The target is the biotin carboxyl carrier protein subunit of acetyl-CoA carboxylase from Eubacteriales.

Target sequence: MAIPVNSPMVGRLISINVQVGDQVKENDPVAALEAMKMEVKIYSPASGAVKEIKAAPGEVVSPDTVILTLE

Starting nanobody binder, numbered sequentially along the chain: ELQLVESGGGLVQAGGSLTVSCAASGFTFSTFMMGWSRQAPGKERELVAYITRRGDTDYEDTVKGRFTISRDNAKNTLYLQMNSLKPEDTAMYYCARLASGGYPRPYWGQGTQVTVSG

Modelled complex:
């Protein structure tokens, strides 16, 4: 079952700091967005391997946007 | 019912200190990333600080070293300790529940006014 990693708020995606296949731990920073004049880290909600990257830097994201998935 | 209730704002002299608090209810406080934002007259609302469920923090550049965000999960309370206050810090301060991967949309409180006189 894939676990989605969503944006915490509306903003512009700056970076995705992991690749498909990387092992991450719960609360590892995996991406960053700019929101409200501040860089906000996007943290993994669970431990697992990165399955798919679904968003790209420069893209406007929201809490409905899946940035990447874990397995 | 989900509620974020800010308190502790007031008038303070430049160079002084103030702590604002946010009482949270209606959700599982300990599982959410939380933050503080502020809005000064005539300006856009800006994020000031955030704290993750694990307690990792980050701050907007102009408040680093002066402000400290913290949380007490047993009391469902978020704090912002503000030291070395400047007139530029004058704003309405808002508590925010921020989502962390796959969870509910951000929610904001009603705000507490902080006024710094020089």
């Amino acid at each position: 079952m894939a676990i989605p990693v969503n944006s915490p708020m509306v903003g512009r995606l700056i970076s995705i700091n992991v690749q498909v296949g990387d092992q991450v731990k719960e609360n590892d920073p995996v991406a960053a967005l700019e929101a409200m004049k501040m860089e906000v880290k996007i943290y993994s909600p669970a431990s697992g391997a990165v399955k798919e990257i679904k968003a790209a830097p420069g893209e406007v994201v929201s809490p409905d946007t899946v940035i990447l998935t874990l397995e | 019912e989900l509620q974020l209730v800010e308190s502790g704002g007031g008038l303070v002299q430049a160079g002084g200190s103030l702590t604002v608090s946010c009482a949270a209810s209606g959700f599982t406080f300990s599982t959410f990333m939380m933050g503080w934002s502020r809005q000064a007259p005539g300006k856009e609302r800006e994020l000031v600080a955030y704290i993750t469920r694990r307690g990792d923090t980050d701050y907007e550049d102009t408040v680093k070293g002066r402000f400290t965000i913290s949380r007490d999960n047993a009391k469902n309370t978020l704090y912002l300790q503000m030291n070395s206050l400047k007139p530029e810090d004058t704003a309405m301060y808002y508590c925010a529940r921020l989502a962390s991967g796959g969870y509910p949309r951000p929610y904001w409180g009603q705000g507490t006014q902080v006024t710094v006189s020089g």

Every structure and outcome below is a computed prediction, and none rests on a binding measurement.

## Mutant 1: T52->Y

Binder T52 lies in CDR2. The starting design, our first parent, cannot be placed reliably on the target, so its contacts are unknown. With T52->Y, computed binding goes down. The mutant has no reliable placement either, which leaves the cost of the larger, aromatic side chain unexplained.

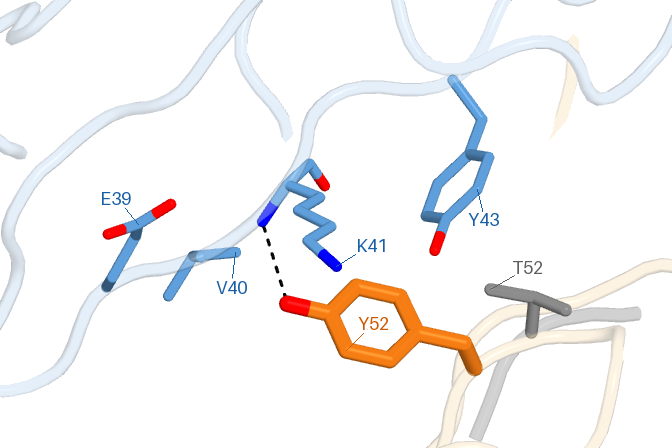
Binder T52->Y with target E39, V40, K41 and Y43, with the old side chain in gray, the new one in orange and target residues in blue. The close-ups each come from a single predicted structure, whose polar contacts are dashed; the text follows the consensus of the predictions, so the two can differ.

## Mutant 2: Y50->I

Y50->I exchanges an aromatic CDR2 residue, whose partners are unknown, for a branched aliphatic one. The mutation is predicted to be harmful. The pose remains uncertain, so we can only suppose that the ring or its hydroxyl supplies something isoleucine cannot.

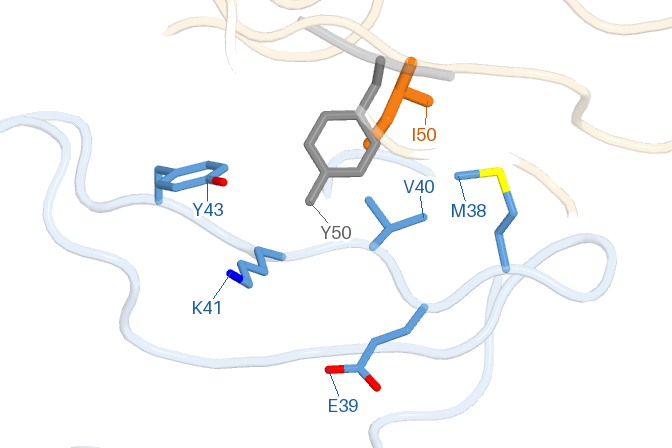
Binder Y50->I with target M38, E39, V40, K41 and Y43.

## Mutant 3: M33->T, Y50->G, P106->R

Each binder loop takes a mutation: M33->T in CDR1, Y50->G in CDR2 and P106->R in CDR3. None of the old residues has assignable contacts. The mutant is a poorer predicted binder, again without a dependable pose. Two sizeable side chains shrink while a charge is added, and these effects cannot be separated.

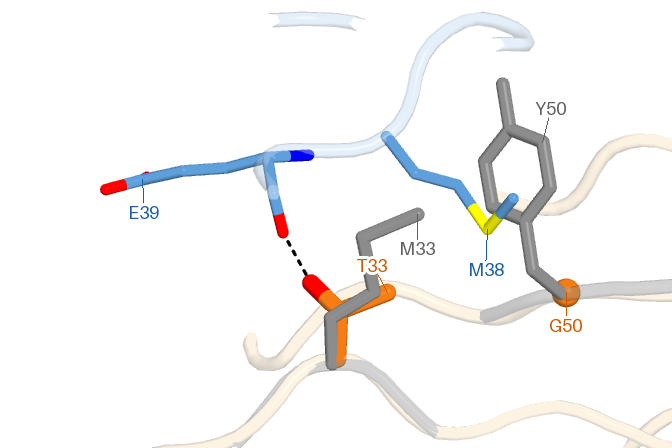
Binder Y50->G and M33->T with target M38 and E39, the old binder laid onto the new pose.

## Mutant 4: D58->T

D58->T removes a negative charge from CDR2, at a position with no known partner. Computed binding is about the same, and the parent stays. No trustworthy pose emerges, but the result suggests that the short aspartate contributes little.

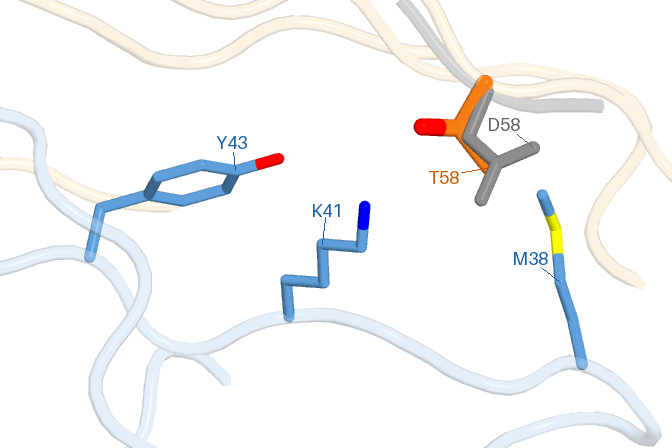
Binder D58->T with target M38, K41 and Y43.

## Mutant 5: R54->Q

R54->Q replaces a CDR2 arginine, its contacts undefined, with a neutral amide. The mutation is predicted to be harmless but brings no gain, and it is not kept. Binder Q54 does form a hydrogen bond to target E26 and rests against target N27. Plausible contacts alone do not make a design better.

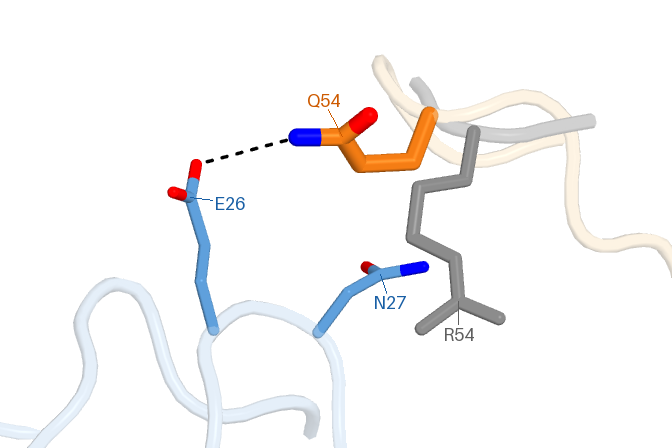
Binder R54->Q with target E26 and N27.

## Mutant 6: R53->A

R53->A cuts the neighboring CDR2 arginine, also without known partners, back to a methyl group. The mutant is level with the parent by the score and is set aside. Its placement is still uncertain, though the long, charged side chain seems dispensable in this background.

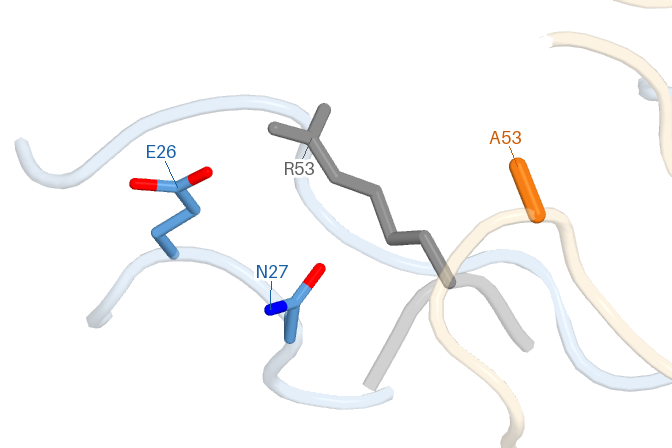
Binder R53->A with target E26 and N27.

## Mutant 7: A99->W, G102->S, P106->M

A99->W, G102->S and P106->M all fall in CDR3, whose contacts in the parent are unresolved. The combination is computed to be unfavorable. It adds bulk and, by replacing a glycine and a proline, may alter the shape of the loop, but there is no reliable pose in which to check either idea.

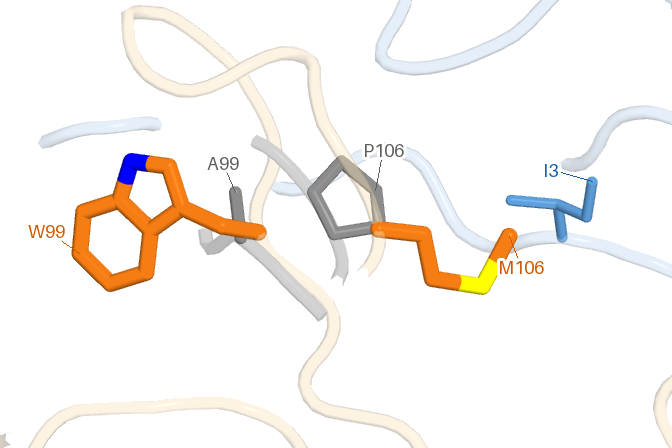
Binder A99->W and P106->M with target I3, the old binder laid onto the new pose.

## Mutant 8: M33->V

M33->V puts a short, branched side chain in place of the flexible CDR1 methionine, whose partners are unknown. Computed binding goes down, and the pose stays unresolved. Since both residues are nonpolar, we infer that length or shape matters here.

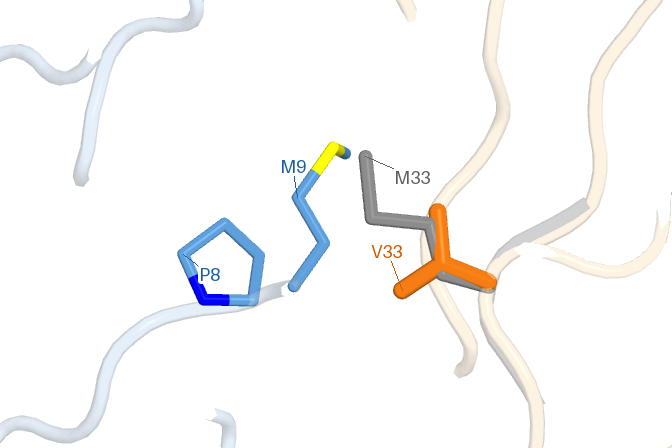
Binder M33->V with target P8 and M9, the old binder laid onto the new pose.

## Mutant 9: D58->E

D58->E keeps the charge of this CDR2 residue and lengthens it by one methylene. The aspartate has no assignable contact. The mutant is a better predicted binder and becomes the parent.

The binder now takes a defined pose, in which its E58 forms a salt bridge with target K41. The likely reason is reach. If aspartate is too short to pair well with the lysine, that would explain both why threonine costs nothing and why glutamate helps.

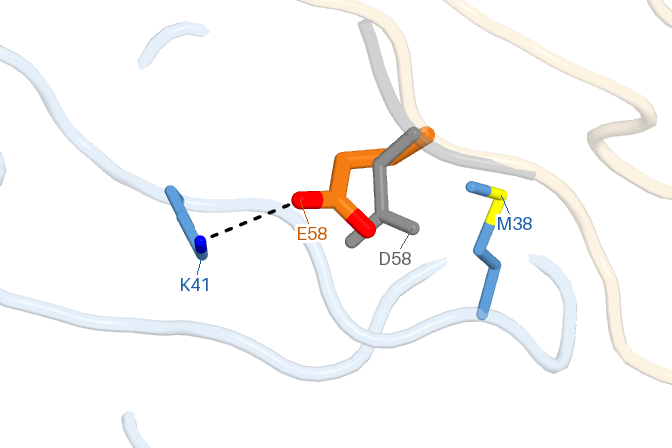
Binder D58->E with target M38 and K41.

## Mutant 10: R54->L, E58->Q, A99->P

In the new parent, binder R54 lies against target N27, and binder E58 pairs with target K41. In CDR3, A99 rests on target P8, and their backbones share a hydrogen bond. Applying R54->L, E58->Q and A99->P gives a mutant that is inferior by the score.

The defined pose is lost. Glutamine cannot make a salt bridge, and proline constrains the backbone and has no amide hydrogen. Either could contribute, as could the leucine.

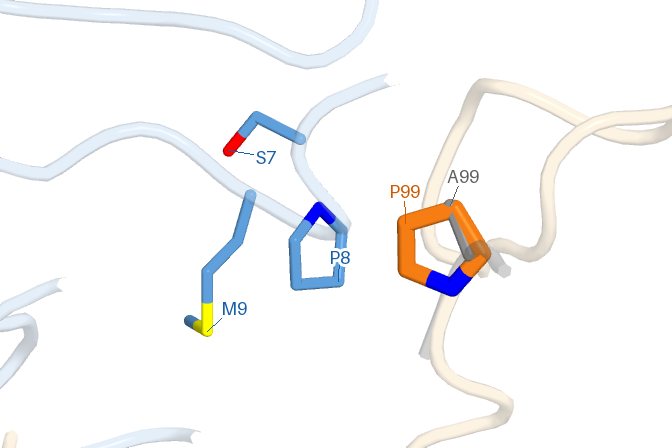
Binder A99->P with target S7, P8 and M9.

## Mutant 11: R54->K

R54->K preserves the positive charge at the CDR2 position that touches target N27. Computed binding goes up, and K54 is carried forward alongside E58. The lysine touches the same target residue, so the contacts do not explain the gain. Its smaller charged tip may simply be easier to accommodate.

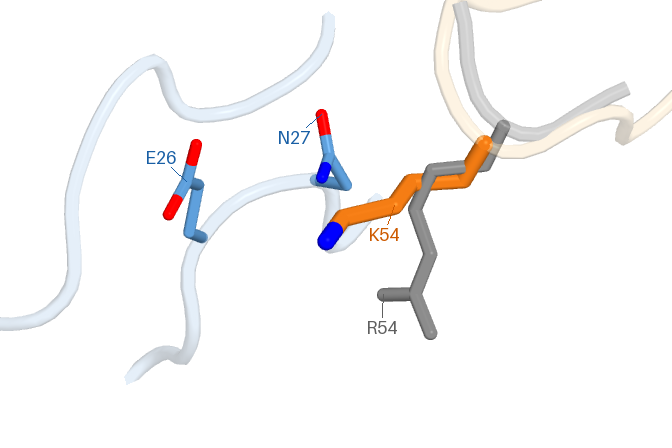
Binder R54->K with target E26 and N27.

## Mutant 12: M33->Y, E58->W, G102->Q

M33->Y, E58->W and G102->Q enlarge one residue in each CDR. In the parent, M33 sits against target P8 and Y43, E58 pairs with target K41, and G102 only grazes target N6 and P63. The mutant is a far poorer predicted binder.

It can no longer be placed with confidence. Tryptophan removes the charge needed for the salt bridge, and the larger residues may crowd the interface. No one mutation can be singled out.

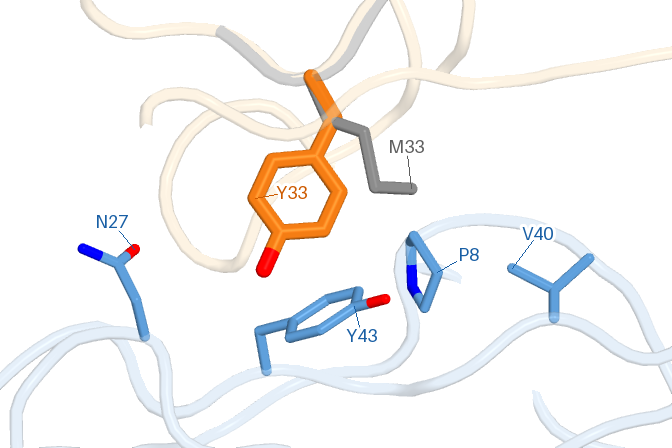
Binder M33->Y with target P8, N27, V40 and Y43, the mutant laid onto the parent's pose.

## Mutant 13: M33->R, A99->F, R105->L

Binder M33 and A99 both contact target P8, while R105 in CDR3 makes a salt bridge with target D64. Together, M33->R, A99->F and R105->L are computed to be strongly unfavorable.

Again no dependable pose remains. Possible causes include a charge at a largely nonpolar contact, a bulky ring where two backbones approach closely, and the missing ion pair.

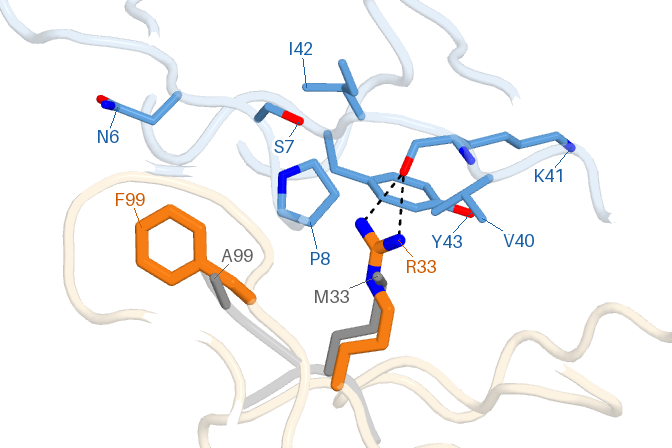
Binder A99->F and M33->R with target N6, S7, P8, V40, K41, I42 and Y43.

## Mutant 14: P104->E

P104->E introduces an acid at a CDR3 position with no consistent target contact. Computed binding is essentially unchanged, and the parent keeps its proline. Binder E104 brushes target P63, and binder Y103 gains a contact with target N6. These additions apparently amount to little.

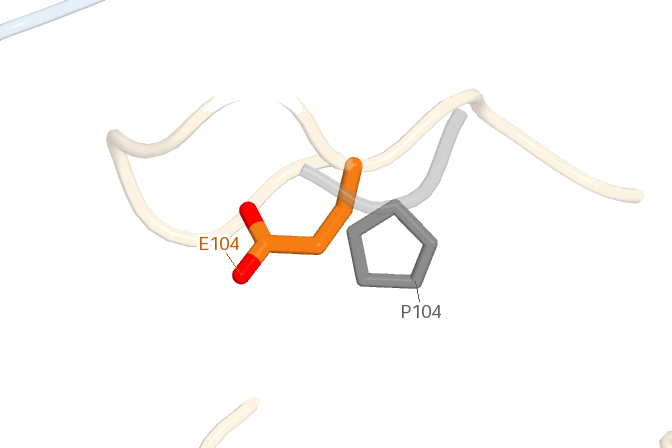
Binder P104->E, with no target residue near enough to be drawn.

## Mutant 15: K54->Y, G101->R, P106->E

K54->Y changes the CDR2 residue lying against target N27. In CDR3, G101->R replaces a glycine that skims target N6, and P106->E replaces a proline resting on target M9 and P63. Computed binding goes up sharply, and all three mutations enter the parent.

Binder Y54 keeps the contact with target N27 and adds a hydrogen bond to target E26. Binder R101 reaches target P4. Binder E106 still lies on target M9 and accepts a hydrogen bond from the backbone of target V10, which a proline side chain cannot do. Elsewhere, binder D56 gains a hydrogen bond to target N27, while the salt bridges from binder R53 to target E26 and from binder R105 to target D64 disappear.

The new packing and hydrogen bonds seem to outweigh those ion pairs, but the credit belongs to the set. Recall that binder Q54 also bonds to target E26, with no gain over the starting design.

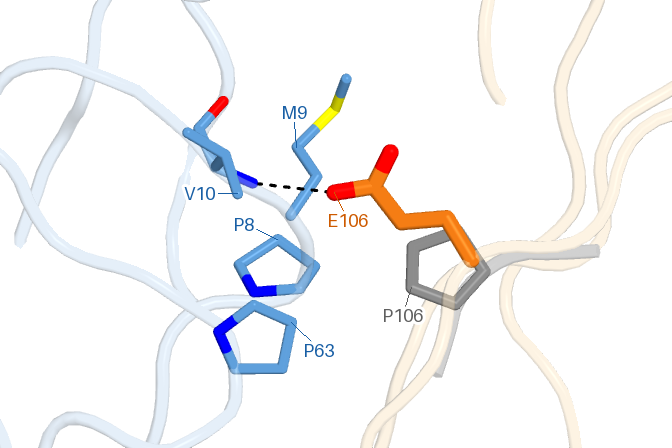
Binder P106->E with target P8, M9, V10 and P63.

## Mutant 16: Y59->V

Y59->V shrinks a CDR2 residue that makes only glancing contact with target M38. The mutation is predicted to be harmless, though it offers no advantage and is not kept. Valine makes the same light contact, suggesting that the ring matters little to the interface. The hydrogen bond from binder Y50 to target Y43 is lost at no evident cost.

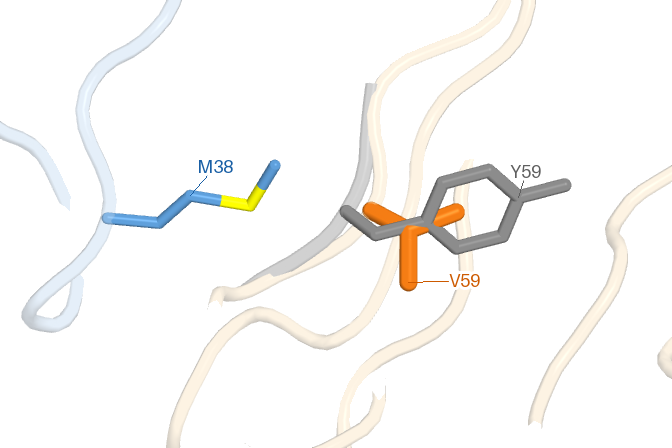
Binder Y59->V with target M38.

## Mutant 17: P104->E

P104->E returns in the current parent, where this CDR3 proline lightly touches target P63 and D64. The mutant is inferior by the score, so the proline stays.

Binder E104 only brushes target P63, and binder R101 loses its contact with target P4. With binder P106 already replaced, removing another proline may loosen the loop too much. The new acid might also be repelled by binder E106 or target D64. A mutation that is neutral in one parent need not be neutral in another.

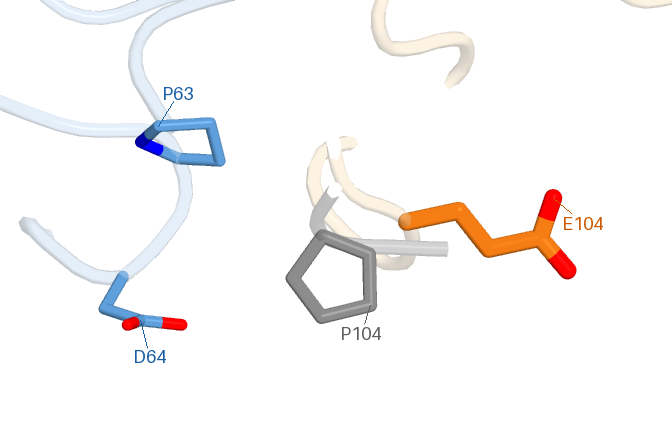
Binder P104->E with target P63 and D64.

## The design and its interface

The best design is mutant 15, a far better predicted binder than the start. Its net mutations are R54->Y, D58->E, G101->R and P106->E, and its interface is modelled with moderate confidence.

Final sequence: ELQLVESGGGLVQAGGSLTVSCAASGFTFSTFMMGWSRQAPGKERELVAYITRYGDTEYEDTVKGRFTISRDNAKNTLYLQMNSLKPEDTAMYYCARLASRGYPREYWGQGTQVTVSG

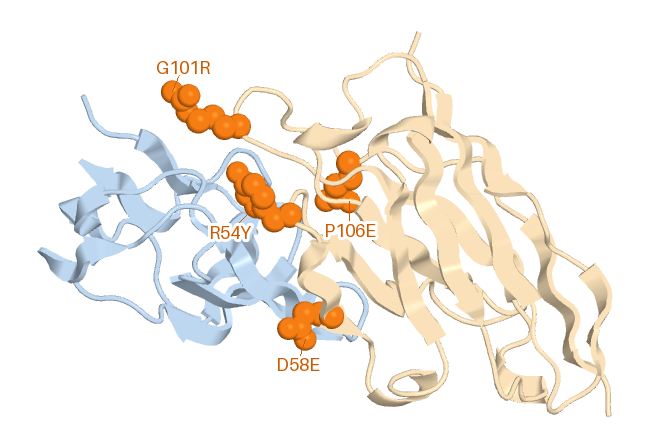
The final complex, with the target in pale blue, the binder in pale orange and the side chains that differ from the start as orange spheres.

In CDR2, the predictions favor an acid at position 58 long enough to reach target K41, the clearest lesson from a single mutation. They also favor keeping Y50, which lies across target M38, V40 and Y43 and hydrogen bonds to target Y43 and the backbone of target K41. A small T52 and, from CDR1, a flexible, nonpolar M33 complete the packing around target Y43. Binder Y54 and D56 supply hydrogen bonds to the target loop bearing E26 and N27.

In CDR3, the favored arrangement has a small A99 backbone to backbone with target P8, a long R101 against target P4, and E106 as a hydrogen bond acceptor at target V10. Binder Y54, R101 and E106 are supported only as a group.

The framework also takes part, although no mutant tests it. Binder R45 and W108 lie against target M36, whose backbone bonds to that of binder L47. Binder L47 and E60 contact target M38, and binder E46 forms a salt bridge with target K37.

The predictions argue against short, branched replacements at binder positions 33 and 50, a large ring at 52, and an acid at 104 once R101 and E106 are present. More tentatively, since the evidence comes from combined mutations, they favor keeping bulk and charge out of position 33, keeping aromatic rings and proline out of 99, and preserving the charge of E58.